The target is Rof, a transcriptional antiterminator from Xanthomonadaceae.

Target sequence, possibly a single domain: MRTEHEYRPISCDFHDLLEASATQRRTAQFEVRDADGELRTLSARITDIQTRDDGEYALLDRDEEVRLDRIVSIDGARQSDYPD

Starting antibody Fv, with each chain numbered sequentially: VH: QVQLVQSGAEVKKPGASVKVSCKAFGYTFTEHSIHWVRQAPGQGLEWVGWIRMYTGETNYAQKFQGRVTMTRDTSISTAYMELSRLRSDDTAVYYCARRREFATGLAIWGQGTMVTVSS VL: DIQMTQSPSSVSASVGDRVTIACRASESIDNYLNWYQQRPGKAPQLLIYAASTLQSGVPSRFSGSGSGTDFTLTINSLQPEDFATYYCQQDDDSPLTFGGGTKLEIK

Modelled complex:
Amino acid sequence: MRTEHEYRPISCDFHDLLEASATQRRTAQFEVRDADGELRTLSARITDIQTRDDGEYALLDRDEEVRLDRIVSIDGARQSDYPD
Amino acid sequence: QVQLVQSGAEVKKPGASVKVSCKAFGYTFTEHSIHWVRQAPGQGLEWVGWIRMYTGETNYAQKFQGRVTMTRDTSISTAYMELSRLRSDDTAVYYCARRREFATGLAIWGQGTMVTVSS
Amino acid sequence: DIQMTQSPSSVSASVGDRVTIACRASESIDNYLNWYQQRPGKAPQLLIYAASTLQSGVPSRFSGSGSGTDFTLTINSLQPEDFATYYCQQDDDSPLTFGGGTKLEIK
Repeated sequence: MRTEHEYRPISCDFHDLLEASATQRRTAQFEVRDADGELRTLSARITDIQTRDDGEYALLDRDEEVRLDRIVSIDGARQSDYPD
Repeated sequence: QVQLVQSGAEVKKPGASVKVSCKAFGYTFTEHSIHWVRQAPGQGLEWVGWIRMYTGETNYAQKFQGRVTMTRDTSISTAYMELSRLRSDDTAVYYCARRREFATGLAIWGQGTMVTVSS
Repeated sequence: DIQMTQSPSSVSASVGDRVTIACRASESIDNYLNWYQQRPGKAPQLLIYAASTLQSGVPSRFSGSGSGTDFTLTINSLQPEDFATYYCQQDDDSPLTFGGGTKLEIK
């Protein structure tokens, strides 16, 4: 069940952090929001970041993908700490 | 409710191909990969591969590389696995499965499709 | 490929018993170890993920432990519905690989 609506672009600084992680090809610790709004944690490596009609997505090495505005934190760096 | 529903049982001769379908319900199809896992009668589980629904990117176990093709049709929320040049030891139940959102493990499974390969 | 060695291959036990099933990975998989239950004629069902986290709806008599290479599934106070085959599976690296299974039979 999806509780979110339209994509909210993330800040350039947080986007740069995600791009740096992808370039380093390191496993990172993520906190993400699921479709029910619950906080989930996972370890993954970003393999690509893609722009789509409905937002930007991080592709993960674990066959998962996440829309960037659902990422709460990466390696303890919280998206909310990176204002537009 | 999240659900995966597979196509019916198939009987094939050696050398033929089989294409199993897996229709998804209750979620945004393109946001989640589908895994395929098989189980020969009386045997354990064997991972075949996965396919990302949006991009079509695939990852196959090396054993199946060159004989398996995974595809999808996003307009009908359906994933496919095709296995070619069938042998009798390809006789198995073939499952599609999906992770629970952002958790490890395959939490959501189709009911399975029996593929029997016999001369 | 990461090989998963599961032991024992079968175990006979009675209702009310405690059973422990071991799983060993050929290299470290951190906590990326899942456990599945499969009843005859049914699809596998996820019991435990991330080595020790119970999947929703799984009874508390099931528990998982371990990290790195050595993992354990424990079933406390066996119930009739627990007689099934159990599989471990590493979820760290492709290809995903399963243990050979442990068949739990009524004594």

Every structure and every effect on binding described here is predicted by computation, not measured.

What does heavy-chain R52H do? This CDR-H2 arginine lies against the target's Leu59 and Asp63, hydrogen-bonds to the backbone of Leu60 and Glu64, and forms a salt bridge with Glu65. The mutant ranks lower, so the starting design remains the template, the best design so far and the one on which each mutant is built. No reliable bound pose emerges with histidine, which is probably too short and too weakly charged to replace arginine.

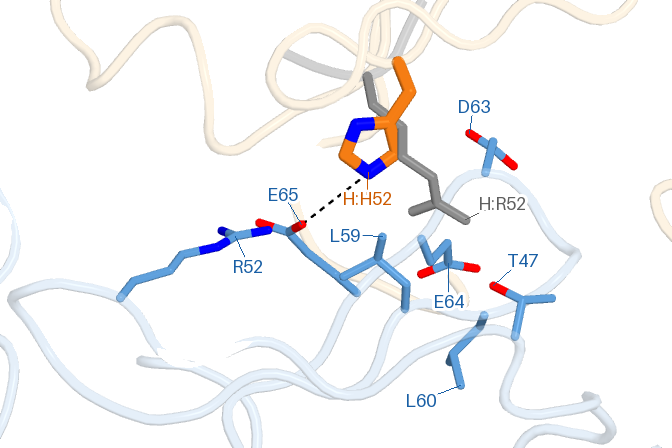
Heavy-chain R52H, with the old side chain in gray, the new one in orange, and target residues including Leu59, Asp63 and Glu65 in blue. These views use one predicted model apiece and draw its polar contacts as dashes; a bond that most other predictions lack is treated as absent in the text.

Does light-chain Y32F matter? The CDR-L1 tyrosine rests against the target's Arg62. Removing its hydroxyl leaves the ranking about level, and the template keeps tyrosine. Phenylalanine still meets Arg62, suggesting that the ring is enough for this contact. Elsewhere, heavy-chain Arg99 and Ala103 gain bonds to target Glu64, while heavy-chain Glu31 and Glu101 lose their hydrogen bonds to target Tyr57 and Ala35, respectively.

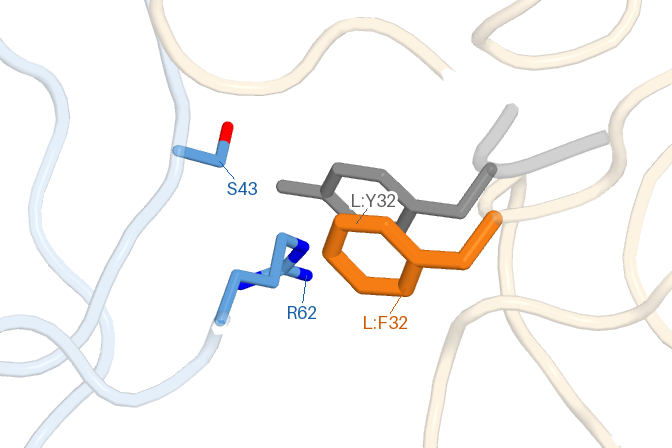
Light-chain Y32F beside the target's Ser43 and Arg62.

How does heavy-chain R100L fare? This CDR-H3 arginine sits near the target's Arg40. The modelled interface improves, and the mutant becomes the template. Leucine makes no lasting contact with the target, so the likely benefit is relief of repulsion between positive charges. Heavy-chain Trp50 and Arg52 also pick up contacts with target Arg62, and heavy-chain Arg99 gains a salt bridge to Glu64, although heavy-chain Glu31 lets go of the target's Tyr57 and Arg70.

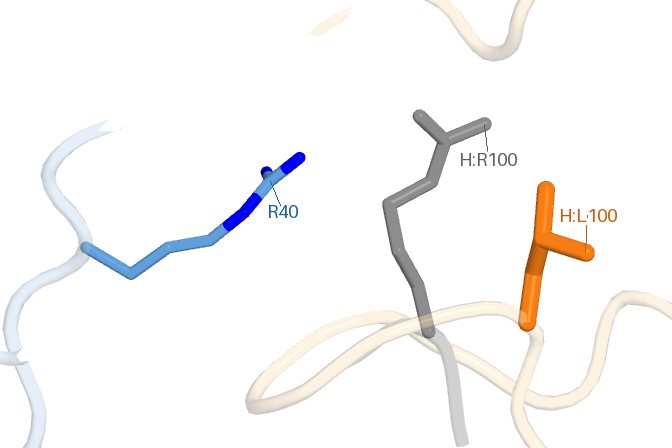
Heavy-chain R100L near the target's Arg40.

What happens with heavy-chain S33H? The CDR-H1 serine nestles against the target's Asp63 and hydrogen-bonds to its backbone. This mutation is expected to hurt a great deal and is not kept. The antibody can no longer be placed on the target with confidence, plausibly because an imidazole ring crowds a space suited to a small hydroxyl.

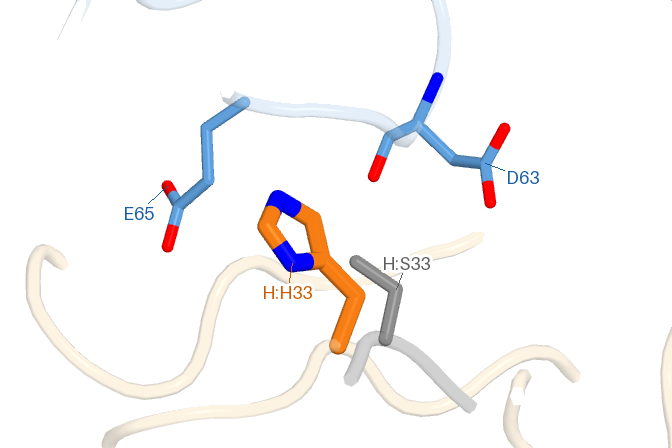
Heavy-chain S33H with the target's Asp63 and Glu65.

And heavy-chain R99Y? In the template, this CDR-H3 arginine presses against the target's Asp63 and Glu64 and forms salt bridges with both, with the positive Arg62 nearby. The mutant ranks far lower, so arginine stays. With tyrosine, the way the proteins meet becomes uncertain. A neutral ring cannot supply the charge that complements this acidic pair, which probably accounts for the drop.

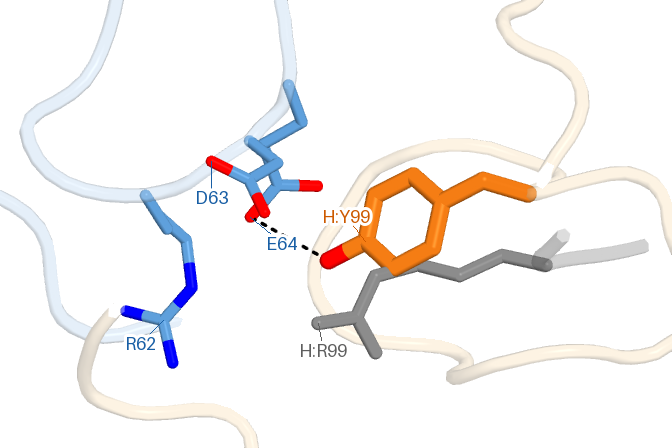
Heavy-chain R99Y beside target Arg62, Asp63 and Glu64.

What is the effect of heavy-chain Y54R? The CDR-H2 tyrosine lies against the target's own Arg52. The modelled interface deteriorates, and the template is unchanged. The new arginine still touches target Arg52 but brings a like charge to it, and heavy-chain Arg52 loses its hydrogen bond to the backbone of target Asp63. Aromatic rings pair well with arginine's flat, charged end, so giving up the ring is a likely cost.

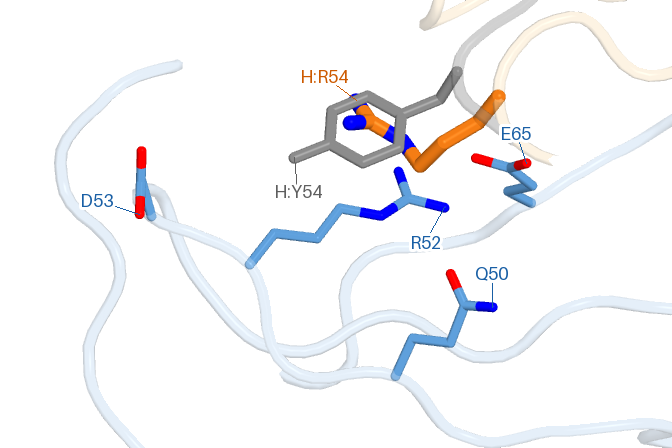
Heavy-chain Y54R among the target's Gln50, Arg52, Asp53 and Glu65.

Where does heavy-chain T104H land? This CDR-H3 threonine only grazes the target's Arg40 and Glu64. The mutant ranks far lower than the template and is set aside. Histidine makes similarly glancing contact, but salt bridges disappear between heavy-chain Glu101 and target Arg2 and between light-chain Asp91 and target Arg62. Heavy-chain Arg99 also no longer sits near Arg62. The larger residue may shift the loop, though its own contacts do not explain so large a fall.

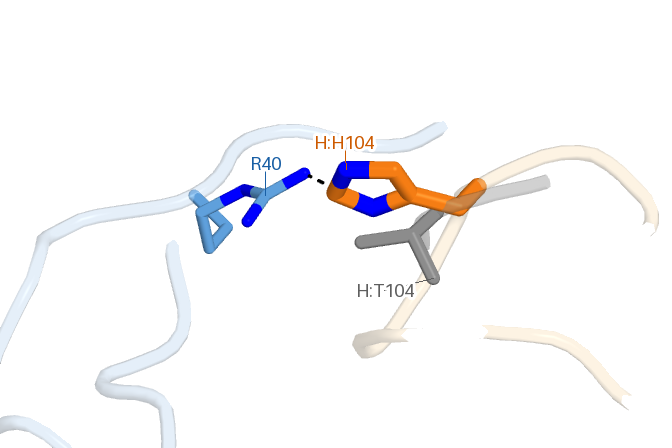
Heavy-chain T104H near the target's Arg40.

What about heavy-chain Y54D? Here the tyrosine that leans on the target's Arg52 gives way to a negative charge. The mutation is expected to hurt badly, and tyrosine remains. No dependable pose is found, even though aspartate could in principle pair with arginine. Opposite charge on a short side chain seems a poor substitute for a broad aromatic face.

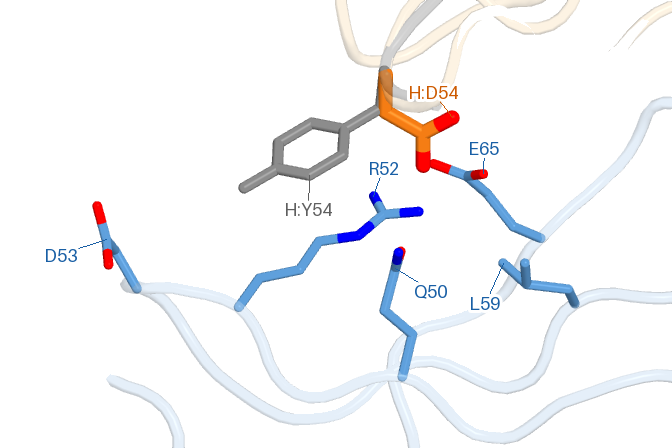
Heavy-chain Y54D overlaid on the template's pose, with target residues including Gln50, Arg52 and Asp53.

How does heavy-chain R52Y compare? In the current template, the arginine touches the target's Leu59, pairs with Glu65, and hydrogen-bonds to the backbone of Leu60, Arg62, Asp63 and Glu64. The modelled interface deteriorates sharply, and the mutation is dropped. Like histidine, tyrosine yields no trustworthy arrangement of the complex. Neither ring appears able to reproduce arginine's combination of reach, charge and hydrogen-bond donors.

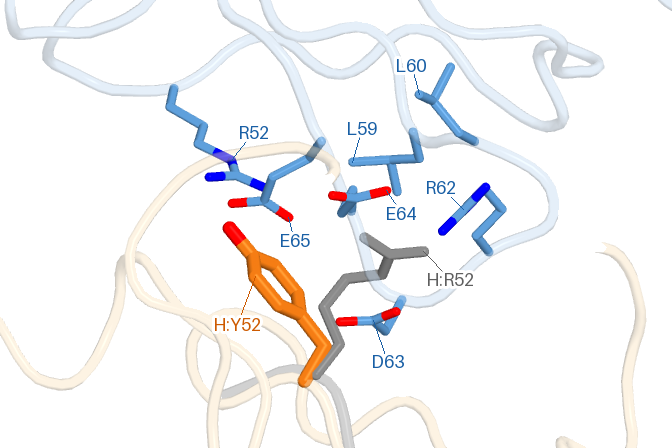
Heavy-chain R52Y overlaid on the template's pose, beside target Leu59, Leu60 and Arg62 through Glu65.

What follows from heavy-chain A103V? This CDR-H3 alanine hydrogen-bonds through its backbone to the target's Glu64. The mutant ranks much lower, leaving alanine in place. Valine loses that bond and merely brushes Glu64. Heavy-chain Arg99 also loses its salt bridge to Glu64, and heavy-chain Trp50 parts from target Arg62. New contacts with the target's Asp34, Ala35 and Asp63 apparently do not compensate. The branched side chain probably pushes the loop away from Glu64.

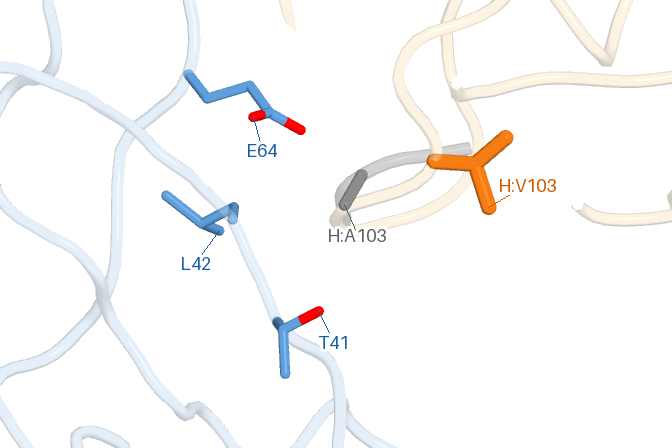
Heavy-chain A103V with the target's Thr41, Leu42 and Glu64.

What does heavy-chain R99N bring? A smaller, polar residue replaces the arginine that bridges to the target's Asp63 and Glu64. This is expected to hurt severely, so the template stands. The mutant has no well-defined bound pose. Since asparagine and tyrosine differ so much yet fare alike, what they lack is probably the same thing: a positive charge on a long side chain.

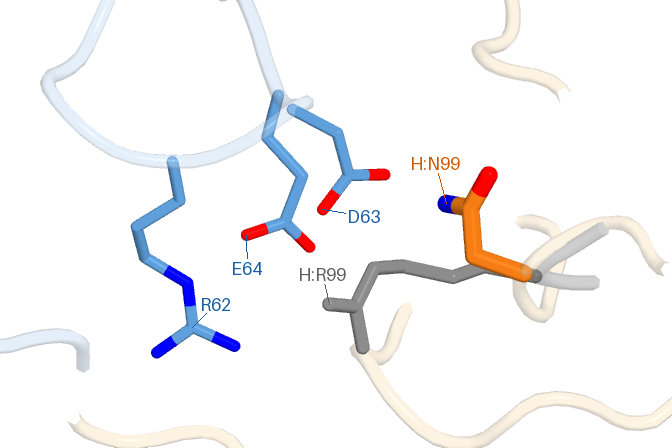
Heavy-chain R99N overlaid on the template's pose, with target Arg62, Asp63 and Glu64.

Does light-chain D91E change the picture? The CDR-L3 aspartate holds the target's Arg62 through a salt bridge and a backbone hydrogen bond. The mutant ranks about the same and is not carried forward. Glutamate preserves both interactions, suggesting that extra length is tolerated if the charge stays. Heavy-chain Arg99 fits less closely against target Asp63, as does light-chain Tyr32 against target Ser43, with little apparent cost.

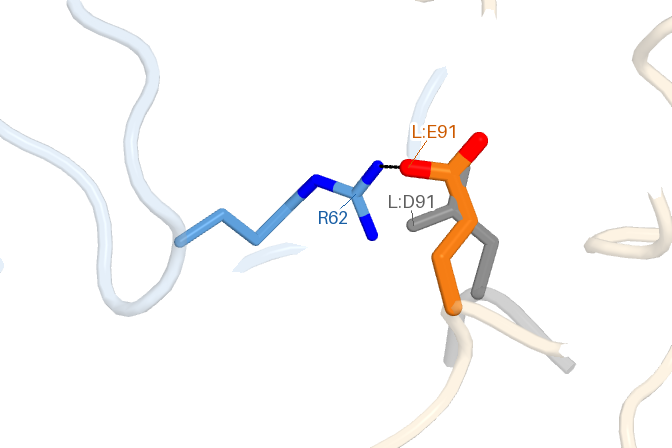
Light-chain D91E beside the target's Arg62.

And light-chain D91Y? The same aspartate, paired with the target's Arg62, now becomes aromatic. The modelled interface deteriorates greatly, and aspartate is retained. The prediction settles on no convincing complex. Given that glutamate is tolerated, the lost negative charge is a likely cause, though the ring's bulk may contribute.

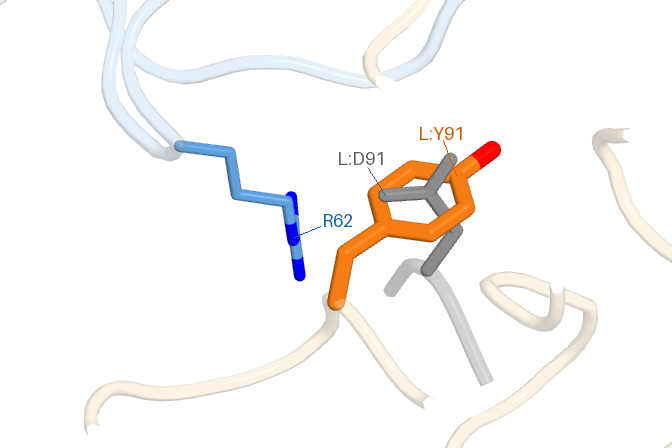
Light-chain D91Y beside the target's Arg62.

How does heavy-chain Y54K turn out? It swaps the tyrosine lying against the target's Arg52 for a flexible side chain tipped with an amine. The mutant ranks far lower and is discarded. Lysine keeps touching target Arg52 but puts a positive charge next to it. Repulsion may contribute, but because aspartate also ranks lower, the simplest reading is that this position prefers a neutral ring to either charge.

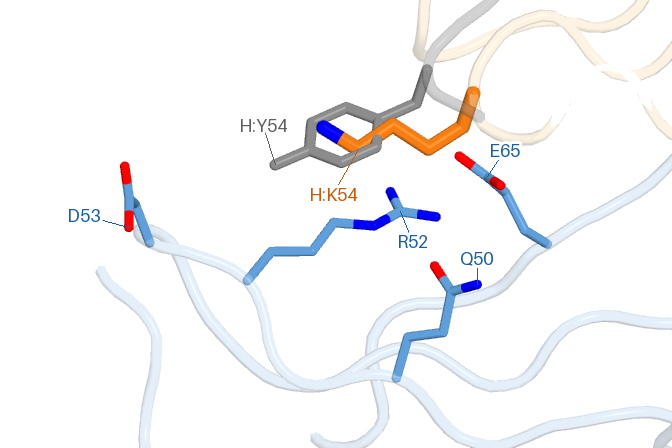
Heavy-chain Y54K among the target's Gln50, Arg52, Asp53 and Glu65.

What comes of heavy-chain F102L? In the template, this CDR-H3 phenylalanine sits against the target's Val32, Leu42, Leu60 and Glu64. The mutation is expected to help, and it joins R100L in the template. Leucine keeps the contacts with Val32, Leu42 and Glu64 and meets Val66 instead of Leu60, while heavy-chain Glu101 loses its salt bridge to target Arg2. A smaller, more flexible hydrophobic side chain may fit this largely aliphatic patch more comfortably.

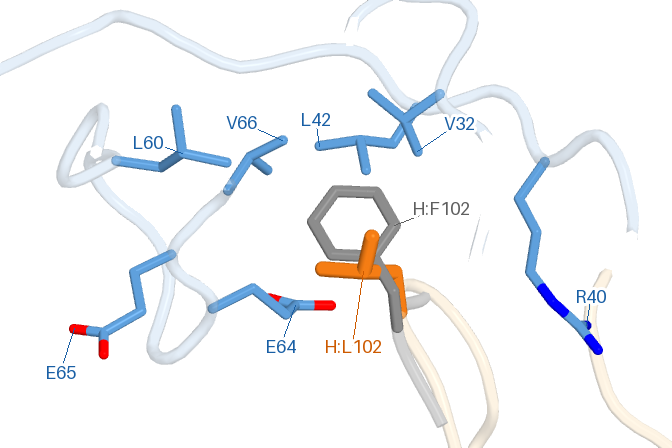
Heavy-chain F102L with target residues including Val32, Leu42, Leu60, Glu64 and Val66.

The best design overall carries heavy-chain R100L and F102L. It ranks far higher than the starting design, and its interface is predicted with moderate confidence.

Its sequence is: VH: QVQLVQSGAEVKKPGASVKVSCKAFGYTFTEHSIHWVRQAPGQGLEWVGWIRMYTGETNYAQKFQGRVTMTRDTSISTAYMELSRLRSDDTAVYYCARRLELATGLAIWGQGTMVTVSS VL: DIQMTQSPSSVSASVGDRVTIACRASESIDNYLNWYQQRPGKAPQLLIYAASTLQSGVPSRFSGSGSGTDFTLTINSLQPEDFATYYCQQDDDSPLTFGGGTKLEIK

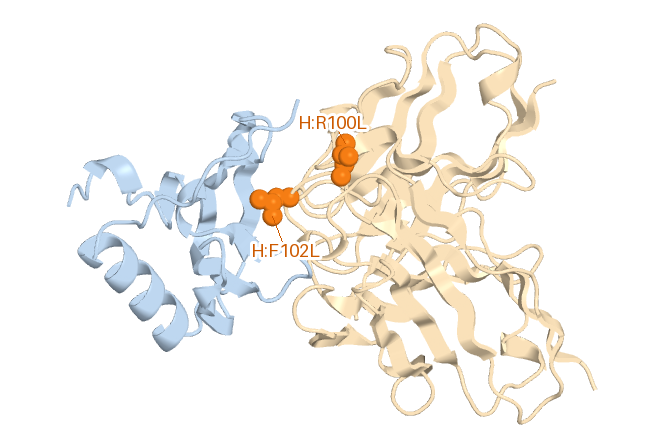
The whole final complex, with the target in pale blue, the antibody in pale orange, and the side chains changed by heavy-chain R100L and F102L as orange spheres.

The predictions favor a binder that complements the target's stretch from Arg62 to Glu65. That means arginines at heavy-chain positions 52 and 99 for its acidic side chains and exposed backbone, and an acidic residue, either aspartate or glutamate, at light-chain position 91 for Arg62. Heavy-chain Ser33 and Ala103 hydrogen-bond to the same stretch and appear to need to stay small. Heavy-chain His35 and Trp50 also contact it, though no mutant tests them.

Around that polar center, the models favor leucine at heavy-chain position 102 against the target's Val32, Leu42 and Val66, tyrosine at heavy-chain position 54 against target Arg52, and an uncharged residue such as leucine at heavy-chain position 100. Either tyrosine or phenylalanine serves at light-chain position 32. The changes predicted to be worth avoiding are placing positive charge beside the target's Arg40, trading heavy-chain Tyr54 for a charged residue, removing the central salt bridges, and adding bulk at heavy-chain positions 33, 103 or 104.